Side-chain swaps in a minibinder against a Shewanella glycosyl transferase family 28 protein

The binder covers a surface that runs from polar, partly charged loops, across a helix with small residues at its start, to a hydrophobic stretch near the C-terminus. This surface belongs to the target, a glycosyl transferase family 28 C-terminal domain-containing protein from Shewanella.

Target sequence: MNIFVTVGHTRFDSLFKQIDEIHRDDWHFISQMYDGTYTPKNGEHIAYTHEIGTYYENADVVITHAGAGTVYNLLEMGKPTIVVANSDRIDTHQEDLIRYVEDCRFAQVCRNLDDLEGLISNVDAFVAEKYHSEPFAGAGDISKALGLID

The starting design is a three-helix minibinder of 91 residues: SLKEKVEKMIDKAEKIEGKHRNPEVAKGTEKFTNQMKEILHELEKIEEDKEKNGKDNEEKVKELEEKYEKLKKELLKFLQDLEEEEKKKSQ

In silico complex, binder last:
């Protein structure tokens, strides 16, 4: 089983520490770690890539931080996904996305890193609901919140 | 300073991430946040070189400020285009 782990542009050292505790000979990890200070020992690792789509295509499952753009991309692709709450950050902005994914059963959600191995072993048994994008006209509000317009 | 502007923009962009369940908005704002983080890393390198080696790089800072302003304009246009498309679908 080919497992791609991506944290986008975030530091998530505890995720890779947890992955290094997994001893499964049939699981092959590739870990995109960005600027993390912990070097993953299990499988291969990269800091960052502009060709992330190739890693998604080659993976049997993608483990990702709760970046909204990343999660929606994977769901649109129909890629088996595990969304991990980033316990190394104190902000809670990811919680709305994680709850949405979990409640709709679009993917598996990992809230406690100790559960990660079990979630990976459940990939073949998890029947994801089909994701359908929701139209939302909040573009103007976002522009104002970012200070791009008044 | 430019670094402070970029840091504040990253904070604002991250706070709105995931609050809108529109995939294109989410992907566009995440891309923007990542681009701002790349600019921040470049500014941090310039600051480190100044502190360690006494090297100033005002030309690179000007380039990064131009990139910062360009990316803001591109995001604004992206969001406006997306809003226009939503209006056409409601007709």
């Amino acid at each position: 089983m080919n497992i791609f782990v991506t944290v986008g542009h975030t530091r998530f050292d505890s995720l890779f520490k947890q992955i290094d505790e997994i001893h499964r000979d049939d699981w092959h990890f590739i870990s995109q770690m960005y600027d993390g200070t912990y070097t993953p020992k299990n499988g291969e690792h990269i800091a960052y890539t502009h060709e992330i789509g190739t890693y998604y295509e080659n993976a049997d499952v993608v483990i990702t931080h709760a970046g909204a753009g990343t999660v929606y991309n994977l769901l649109e692709m129909g890629k088996p996904t595990i969304v991990v709450a980033n316990s190394d950050r104190i902000d809670t902005h990811q919680e709305d996305l994680i709850r949405y994914v979990e409640d709709c059963r679009f993917a598996q959600v990992c809230r406690n890193l100790d559960d990660l191995e079990g979630l990976i072993s459940n990939v073949d048994a998890f029947v994801a609901e089909k994701y359908h994008s929701e139209p939302f006209a909040g573009a103007g509000d976002i522009s104002k919140a970012l200070g791009l317009i008044d | 300073s430019l670094k402070e502007k970029v840091e504040k923009m990253i904070d604002k962009a991250e706070k709105i991430e995931g609050k809108h369940r529109n995939p294109e908005v989410a992907k566009g704002t995440e891309k923007f946040t990542n681009q701002m983080k790349e600019i921040l890393h470049e500014l941090e390198k310039i600051e480190e070189d100044k502190e360690k080696n006494g090297k100033d790089n005002e030309e690179k800072v000007k380039e990064l400020e131009e990139k910062y302003e360009k990316l803001k304009k591109e995001l604004l246009k992206f969001l406006q285009d997306l809003e226009e498309e939503e209006k056409k679908k409601s007709q």

However plausible, the structures and binding effects described here are all computed, not measured. Each round applies its swaps to the incumbent, the best design so far, and is judged against it. Residues belong to the binder unless assigned to the target.

1. Basically, P23→A + L82→V pushes predicted binding sharply upward. At the start of helix 2, P23 rests against target Y72, E76, Y131 and S133. Alanine stays against target E76 and Y131 and makes a backbone hydrogen bond to target S133, while nearby R21 gains a backbone-to-backbone bond with target E134. The amide hydrogen that proline lacks may allow this closer pairing. In helix 3, V82 meets target F136, whereas leucine has no stable partner. Either swap could contribute, and both are carried forward.

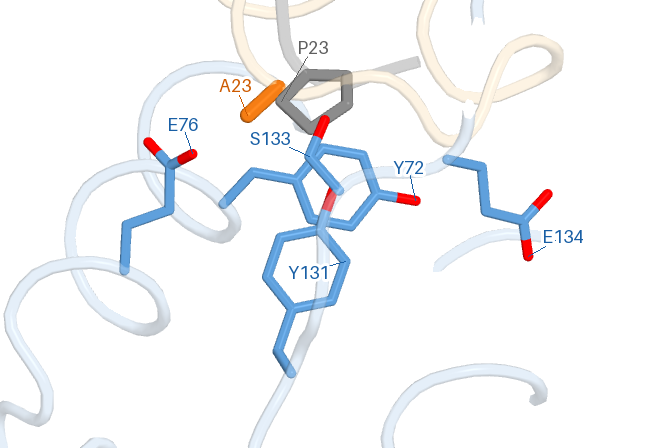
P23→A, with the old side chain in gray, the new one in orange, and target Y72, E76, Y131, S133 and E134 in blue. Only one of the repeated predictions is pictured each time, with dashes for its possible hydrogen bonds; the discussion ignores those that don't recur across predictions.

2. The outcome of R21→Y + Q80→R is a large loss of predicted binding. In the loop between helices 1 and 2, R21 lies along target Y100 and E134, and its backbone bonds to target Y131 and E134. Tyrosine gives up these contacts for target F136 and I142. Position 80 only grazes the target in either form, so the lost loop anchoring is the likelier cause.

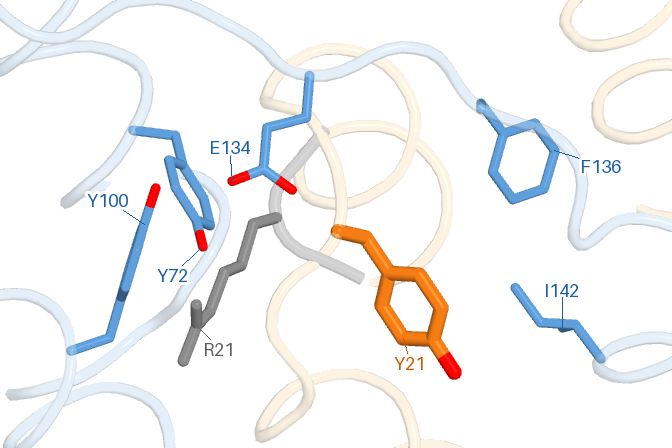
R21→Y among target Y72, Y100, E134, F136 and I142.

3. With I16→N + N22→M, predicted affinity worsens greatly. In the incumbent, I16 of helix 1 sits against target I142 and L146, while loop residue N22 touches target F136 and hydrogen-bonds to the backbone of target E134. The variant cannot be placed reliably on the target, so its contacts are unknown. Plausibly, asparagine is too polar for the hydrophobic patch, and methionine cannot replace the amide's hydrogen bond.

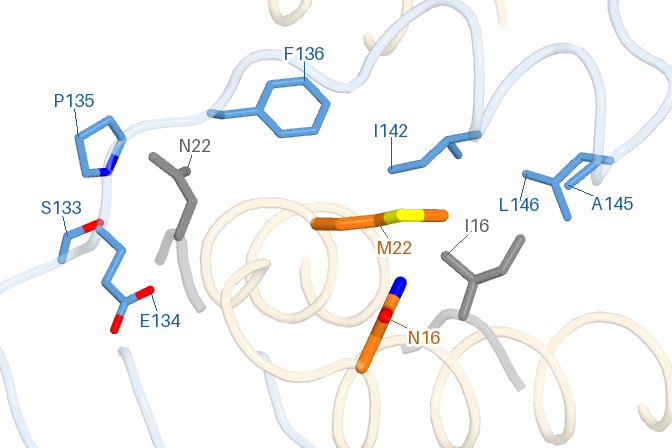
I16→N + N22→M, superimposed on the incumbent's pose, with target E134, F136, I142 and L146.

4. In essence, G18→S + Q80→E leaves modelled binding where it is. Near the end of helix 1, G18 only brushes target A68 and Y72, whereas serine settles against target H93. Position 80 remains at the fringe of target A139, and H20 loses its contact with target F136. The small gain and loss may cancel, and neither swap is kept.

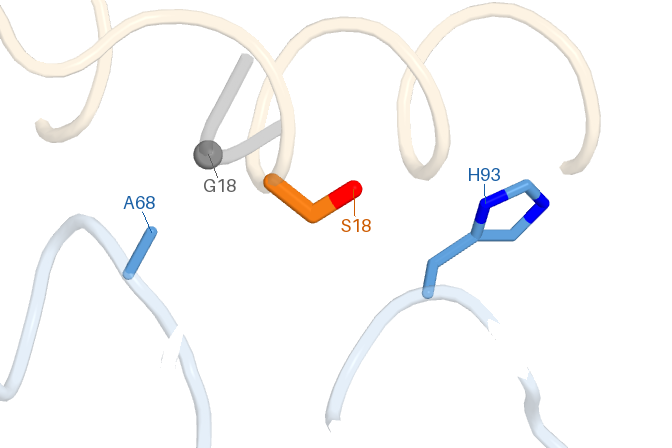
G18→S beside target A68 and H93.

5. The result of E17→W + K27→T is a loss of computed binding. From helix 2, K27 reaches across target G69 and N73 and forms a salt bridge with target E76. Threonine, short and uncharged, merely skims target G69. Tryptophan at 17 adds little, since it makes only glancing contact, as the glutamate does. The salt bridge from E14 to target R89 also disappears, as does the packing of E30 against target T70 and of L79 against target I142. The lost charge pairs probably contribute.

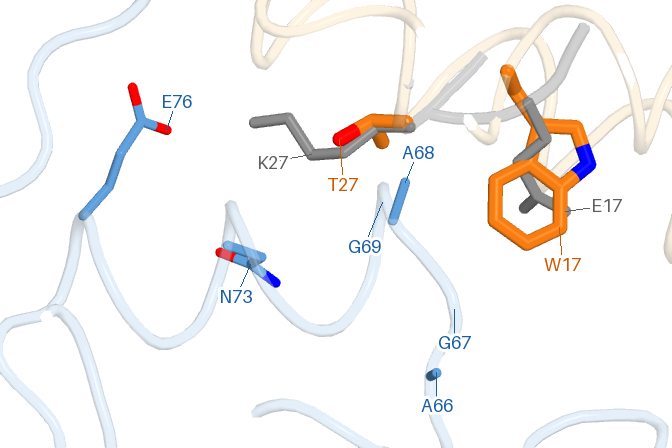
E17→W + K27→T with target G67, A68, G69, N73 and E76.

6. With R21→I + V25→Y, expected affinity worsens. Isoleucine retains the arginine's partners, target Y100 and E134, along with its backbone bonds. In helix 2, V25 touches only target F136, while tyrosine also bonds to that residue's backbone and reaches target A139 and I142. The contacts do not explain the decline, which is a caution against equating a larger interface with a better one.

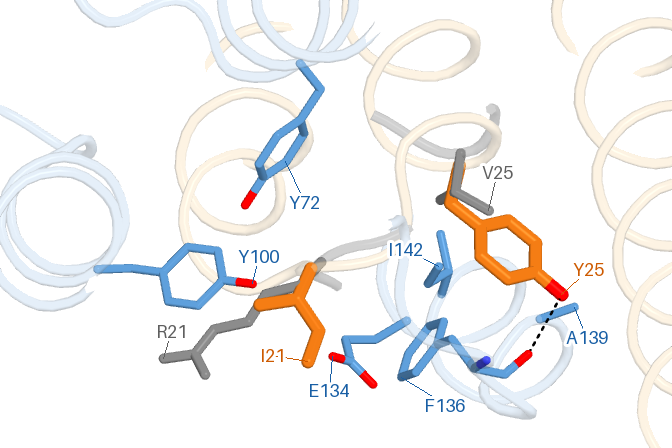
R21→I + V25→Y with target Y100, E134, F136, A139 and I142.

7. Basically, A23→E + E24→K pushes predicted binding downward. Glutamate at 23 keeps the alanine's contacts and adds packing with target Y72 and a backbone bond to target Y131, but it also brings a negative charge close to target E76. Position 24 has no lasting contact before or after, and E83 loses its bond to the backbone of target G138. Repulsion between the neighbouring carboxylates is a reasonable explanation.

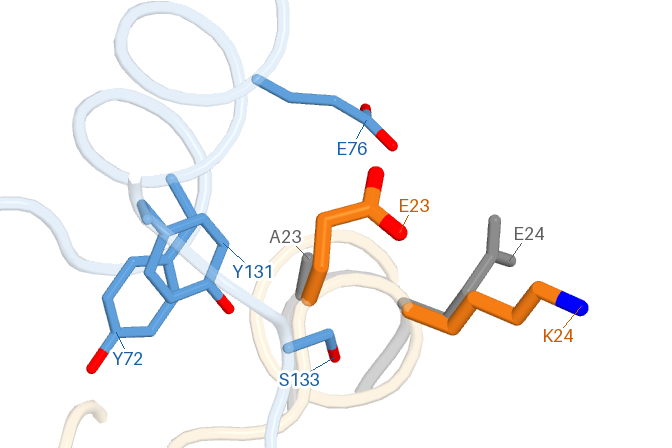
A23→E + E24→K with target Y72, E76, Y131 and S133.

8. The outcome of K19→L + A23→M is a loss of modelled binding. Position 19 goes from no regular contact to a light touch on target D96. Methionine preserves the alanine's interactions and extends to target Y72, yet K27 loses its salt bridge to target E76 and H20 leaves target F136. Because methionine is neutral, the result suggests that bulk at 23 can disturb its neighbours even without a charge conflict.

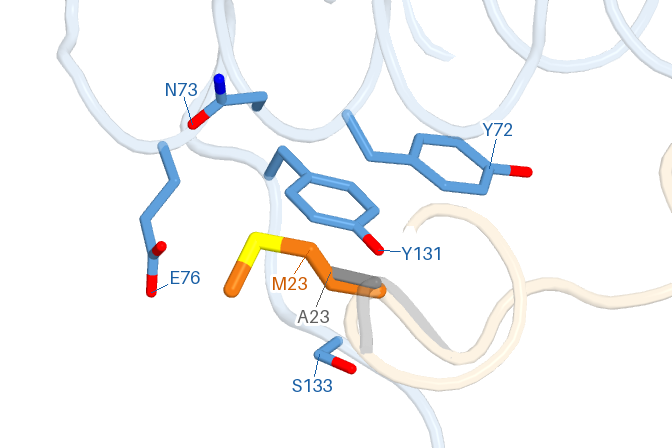
A23→M among target Y72, N73, E76, Y131 and S133.

9. After E14→F + E86→K, computed affinity is lower. In helix 1, E14 forms a salt bridge with target R89, which phenylalanine exchanges for packing against target R89 and D91. In helix 3, E86 touches target P135 and F136, and lysine retains only the proline. An aromatic ring seems a poor substitute for a counter-charge at this polar loop, although the lost contact at 86 may also matter.

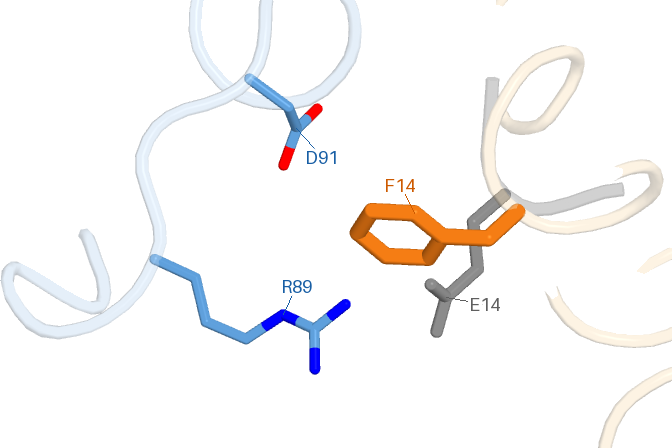
E14→F beside target R89 and D91.

10. In essence, G18→S + H20→M pushes predicted binding upward. In place of the glycine's faint contacts, serine now hydrogen-bonds to the backbone of target H93 and L97. In the loop, H20 touches target F136 and I142, while methionine keeps the former and adds a backbone bond to target Y72. Helix 1 engages more widely, with D11 and E14 meeting target H93 and E17 bonding to the backbone of target A68, although A23 leaves target E76 and L79 leaves target I142. Since the same serine brings no net gain in round 4, the benefit may depend on methionine or on the pair. Both swaps enter the incumbent.

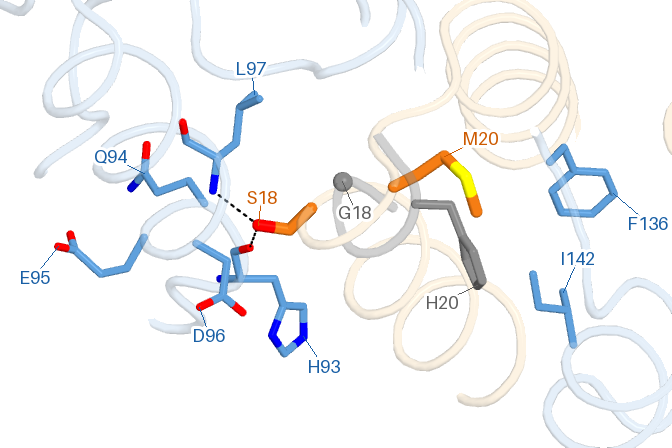
G18→S + H20→M with target H93, D96, L97, F136 and I142.

11. The result of K19→Y + E30→K is a large loss of expected binding. In the new incumbent, K19 forms a salt bridge with target D96, whereas tyrosine finds no consistent partner. E30 of helix 2 bonds to the backbone of target G69 and T70 and to that threonine's side chain, while lysine scarcely contacts either. The exposed amide groups at the start of a helix generally suit a carboxylate, so the charge reversal is probably costly. E14 also loses target R89 and H93, and the damage cannot be apportioned between the swaps.

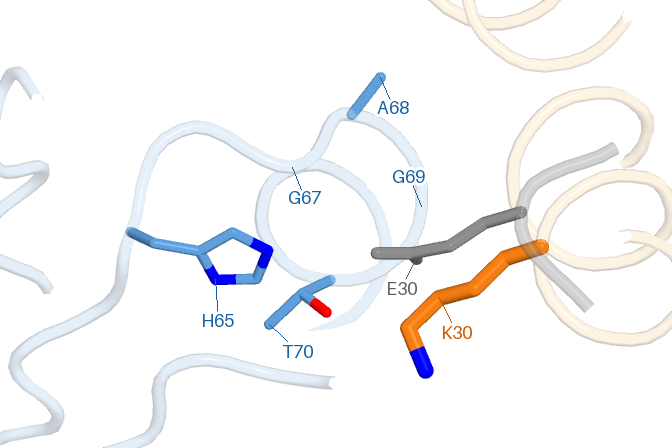
E30→K with target H65, G67, A68, G69 and T70.

12. With I16→M + K72→V, predicted affinity is maintained. Methionine occupies the isoleucine's place against target I142 and L146, and valine in helix 3 meets target L148 as lysine does. M9 shifts from target L146 to target L148, and M20 loses target F136. Read beside round 3, this suggests that the patch tolerates a change of shape if position 16 remains hydrophobic. The incumbent stands.

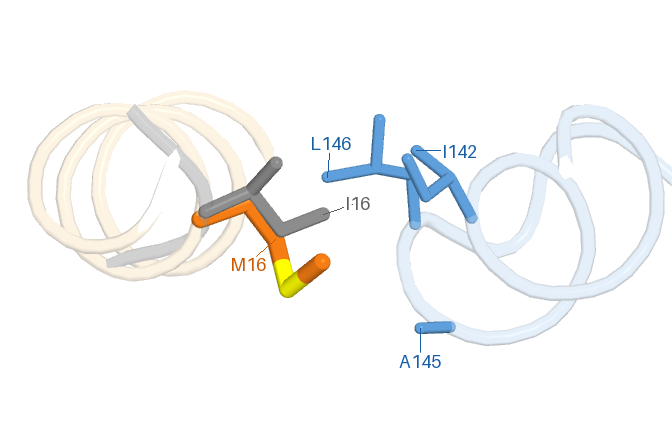
I16→M beside target I142, A145 and L146.

13. Basically, D11→L + V82→L moves computed binding neither up nor down. Leucine at 11 replaces a hydrogen bond to target H93 with a marginal contact, and leucine at 82 now reaches target F136 just as valine does. M20 trades target F136 for target I142, and K12 and L79 each lose some packing. The bond from D11 appears dispensable, and the tolerated return to leucine hints, without proof, that P23→A matters more in round 1. Neither swap is kept.

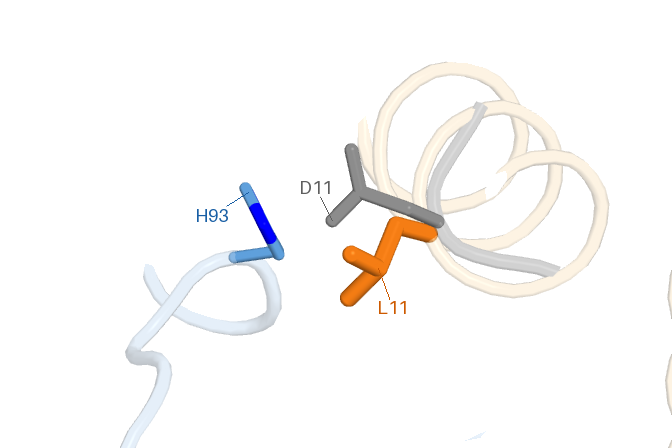
D11→L beside target H93.

14. The outcome of N22→K + K27→Y is a large loss of modelled binding. Lysine at 22 still touches target F136 but lacks the asparagine's bond to the backbone of target E134. Tyrosine at 27 still covers target G69 and N73, but offers target E76 a neutral hydrogen bond in place of a salt bridge. E17 also parts from target A68, and M20 from target F136. With packing preserved at both swapped positions, their specific polar interactions appear important.

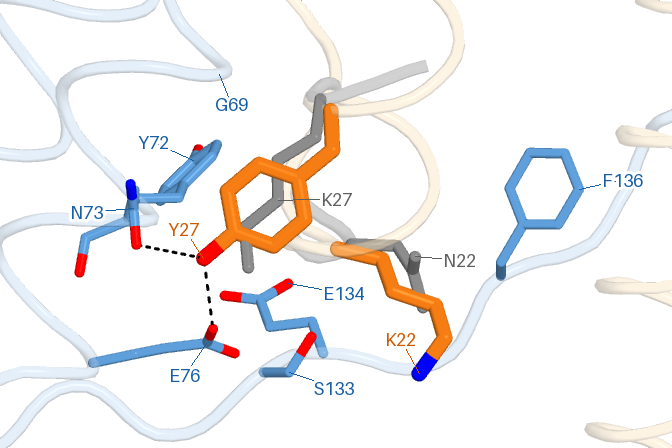
N22→K + K27→Y with target G69, N73, E76, E134 and F136.

15. After A23→F + A26→W, predicted affinity falls steeply. Phenylalanine at 23 spreads over target Y72, N73 and E76 but gives up the alanine's packing and backbone bond with target Y131. Tryptophan at 26 faces the same target A68 and Y72 as alanine, with far more volume. D11 loses its bond to target H93 and E17 loses target A68, as though the rings wedge helix 1 away.

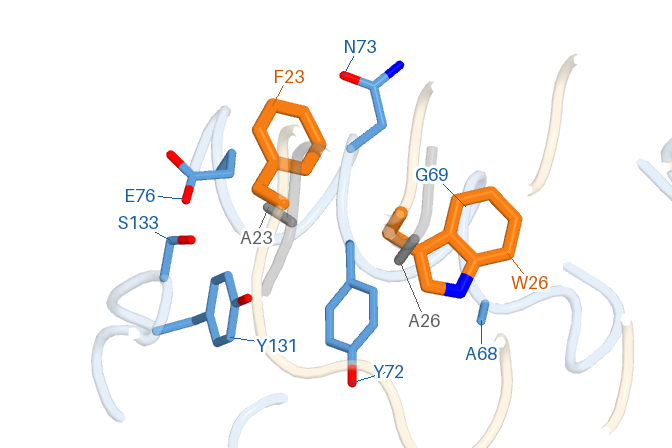
A23→F + A26→W with target A68, Y72, N73, E76 and Y131.

The best design is the incumbent from round 10, which carries G18→S + H20→M + P23→A + L82→V and is predicted to bind far better than the start, through a confidently modelled interface.

Final sequence: SLKEKVEKMIDKAEKIESKMRNAEVAKGTEKFTNQMKEILHELEKIEEDKEKNGKDNEEKVKELEEKYEKLKKELLKFLQDVEEEEKKKSQ

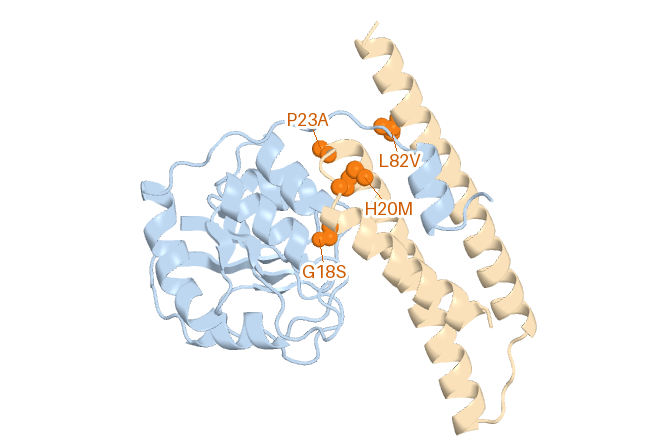
The final complex, with the target in pale blue, the binder in pale orange, and the side chains that differ from the start as orange spheres.

The predictions favor a binder whose first loop and flanking helical turns lie close enough to hydrogen-bond with the target's backbone. Because every swap comes paired, preferences at single positions remain inferences. Alanine is favored at 23, against target Y131 and S133, and at 26, against target A68 and Y72. R21 and N22 hold the loop to target E134, and serine at 18, when accompanied by methionine at 20, extends the network to target H93 and L97.

Around this centre, the models favor complementary charges: E14 for target R89, K19 for target D96, K27 for target E76, and E30 for the backbone of target G69 and T70. The target's C-terminal stretch suits aliphatic partners, with isoleucine or methionine at 16 against target I142 and L146, and valine or leucine at 82 against target F136. The predictions argue against proline, bulk or negative charge at 23, a polar residue at 16, and removal of the amide at 22. They also discourage trading salt bridges for aromatic packing, or adding large rings where small side chains already reach the target.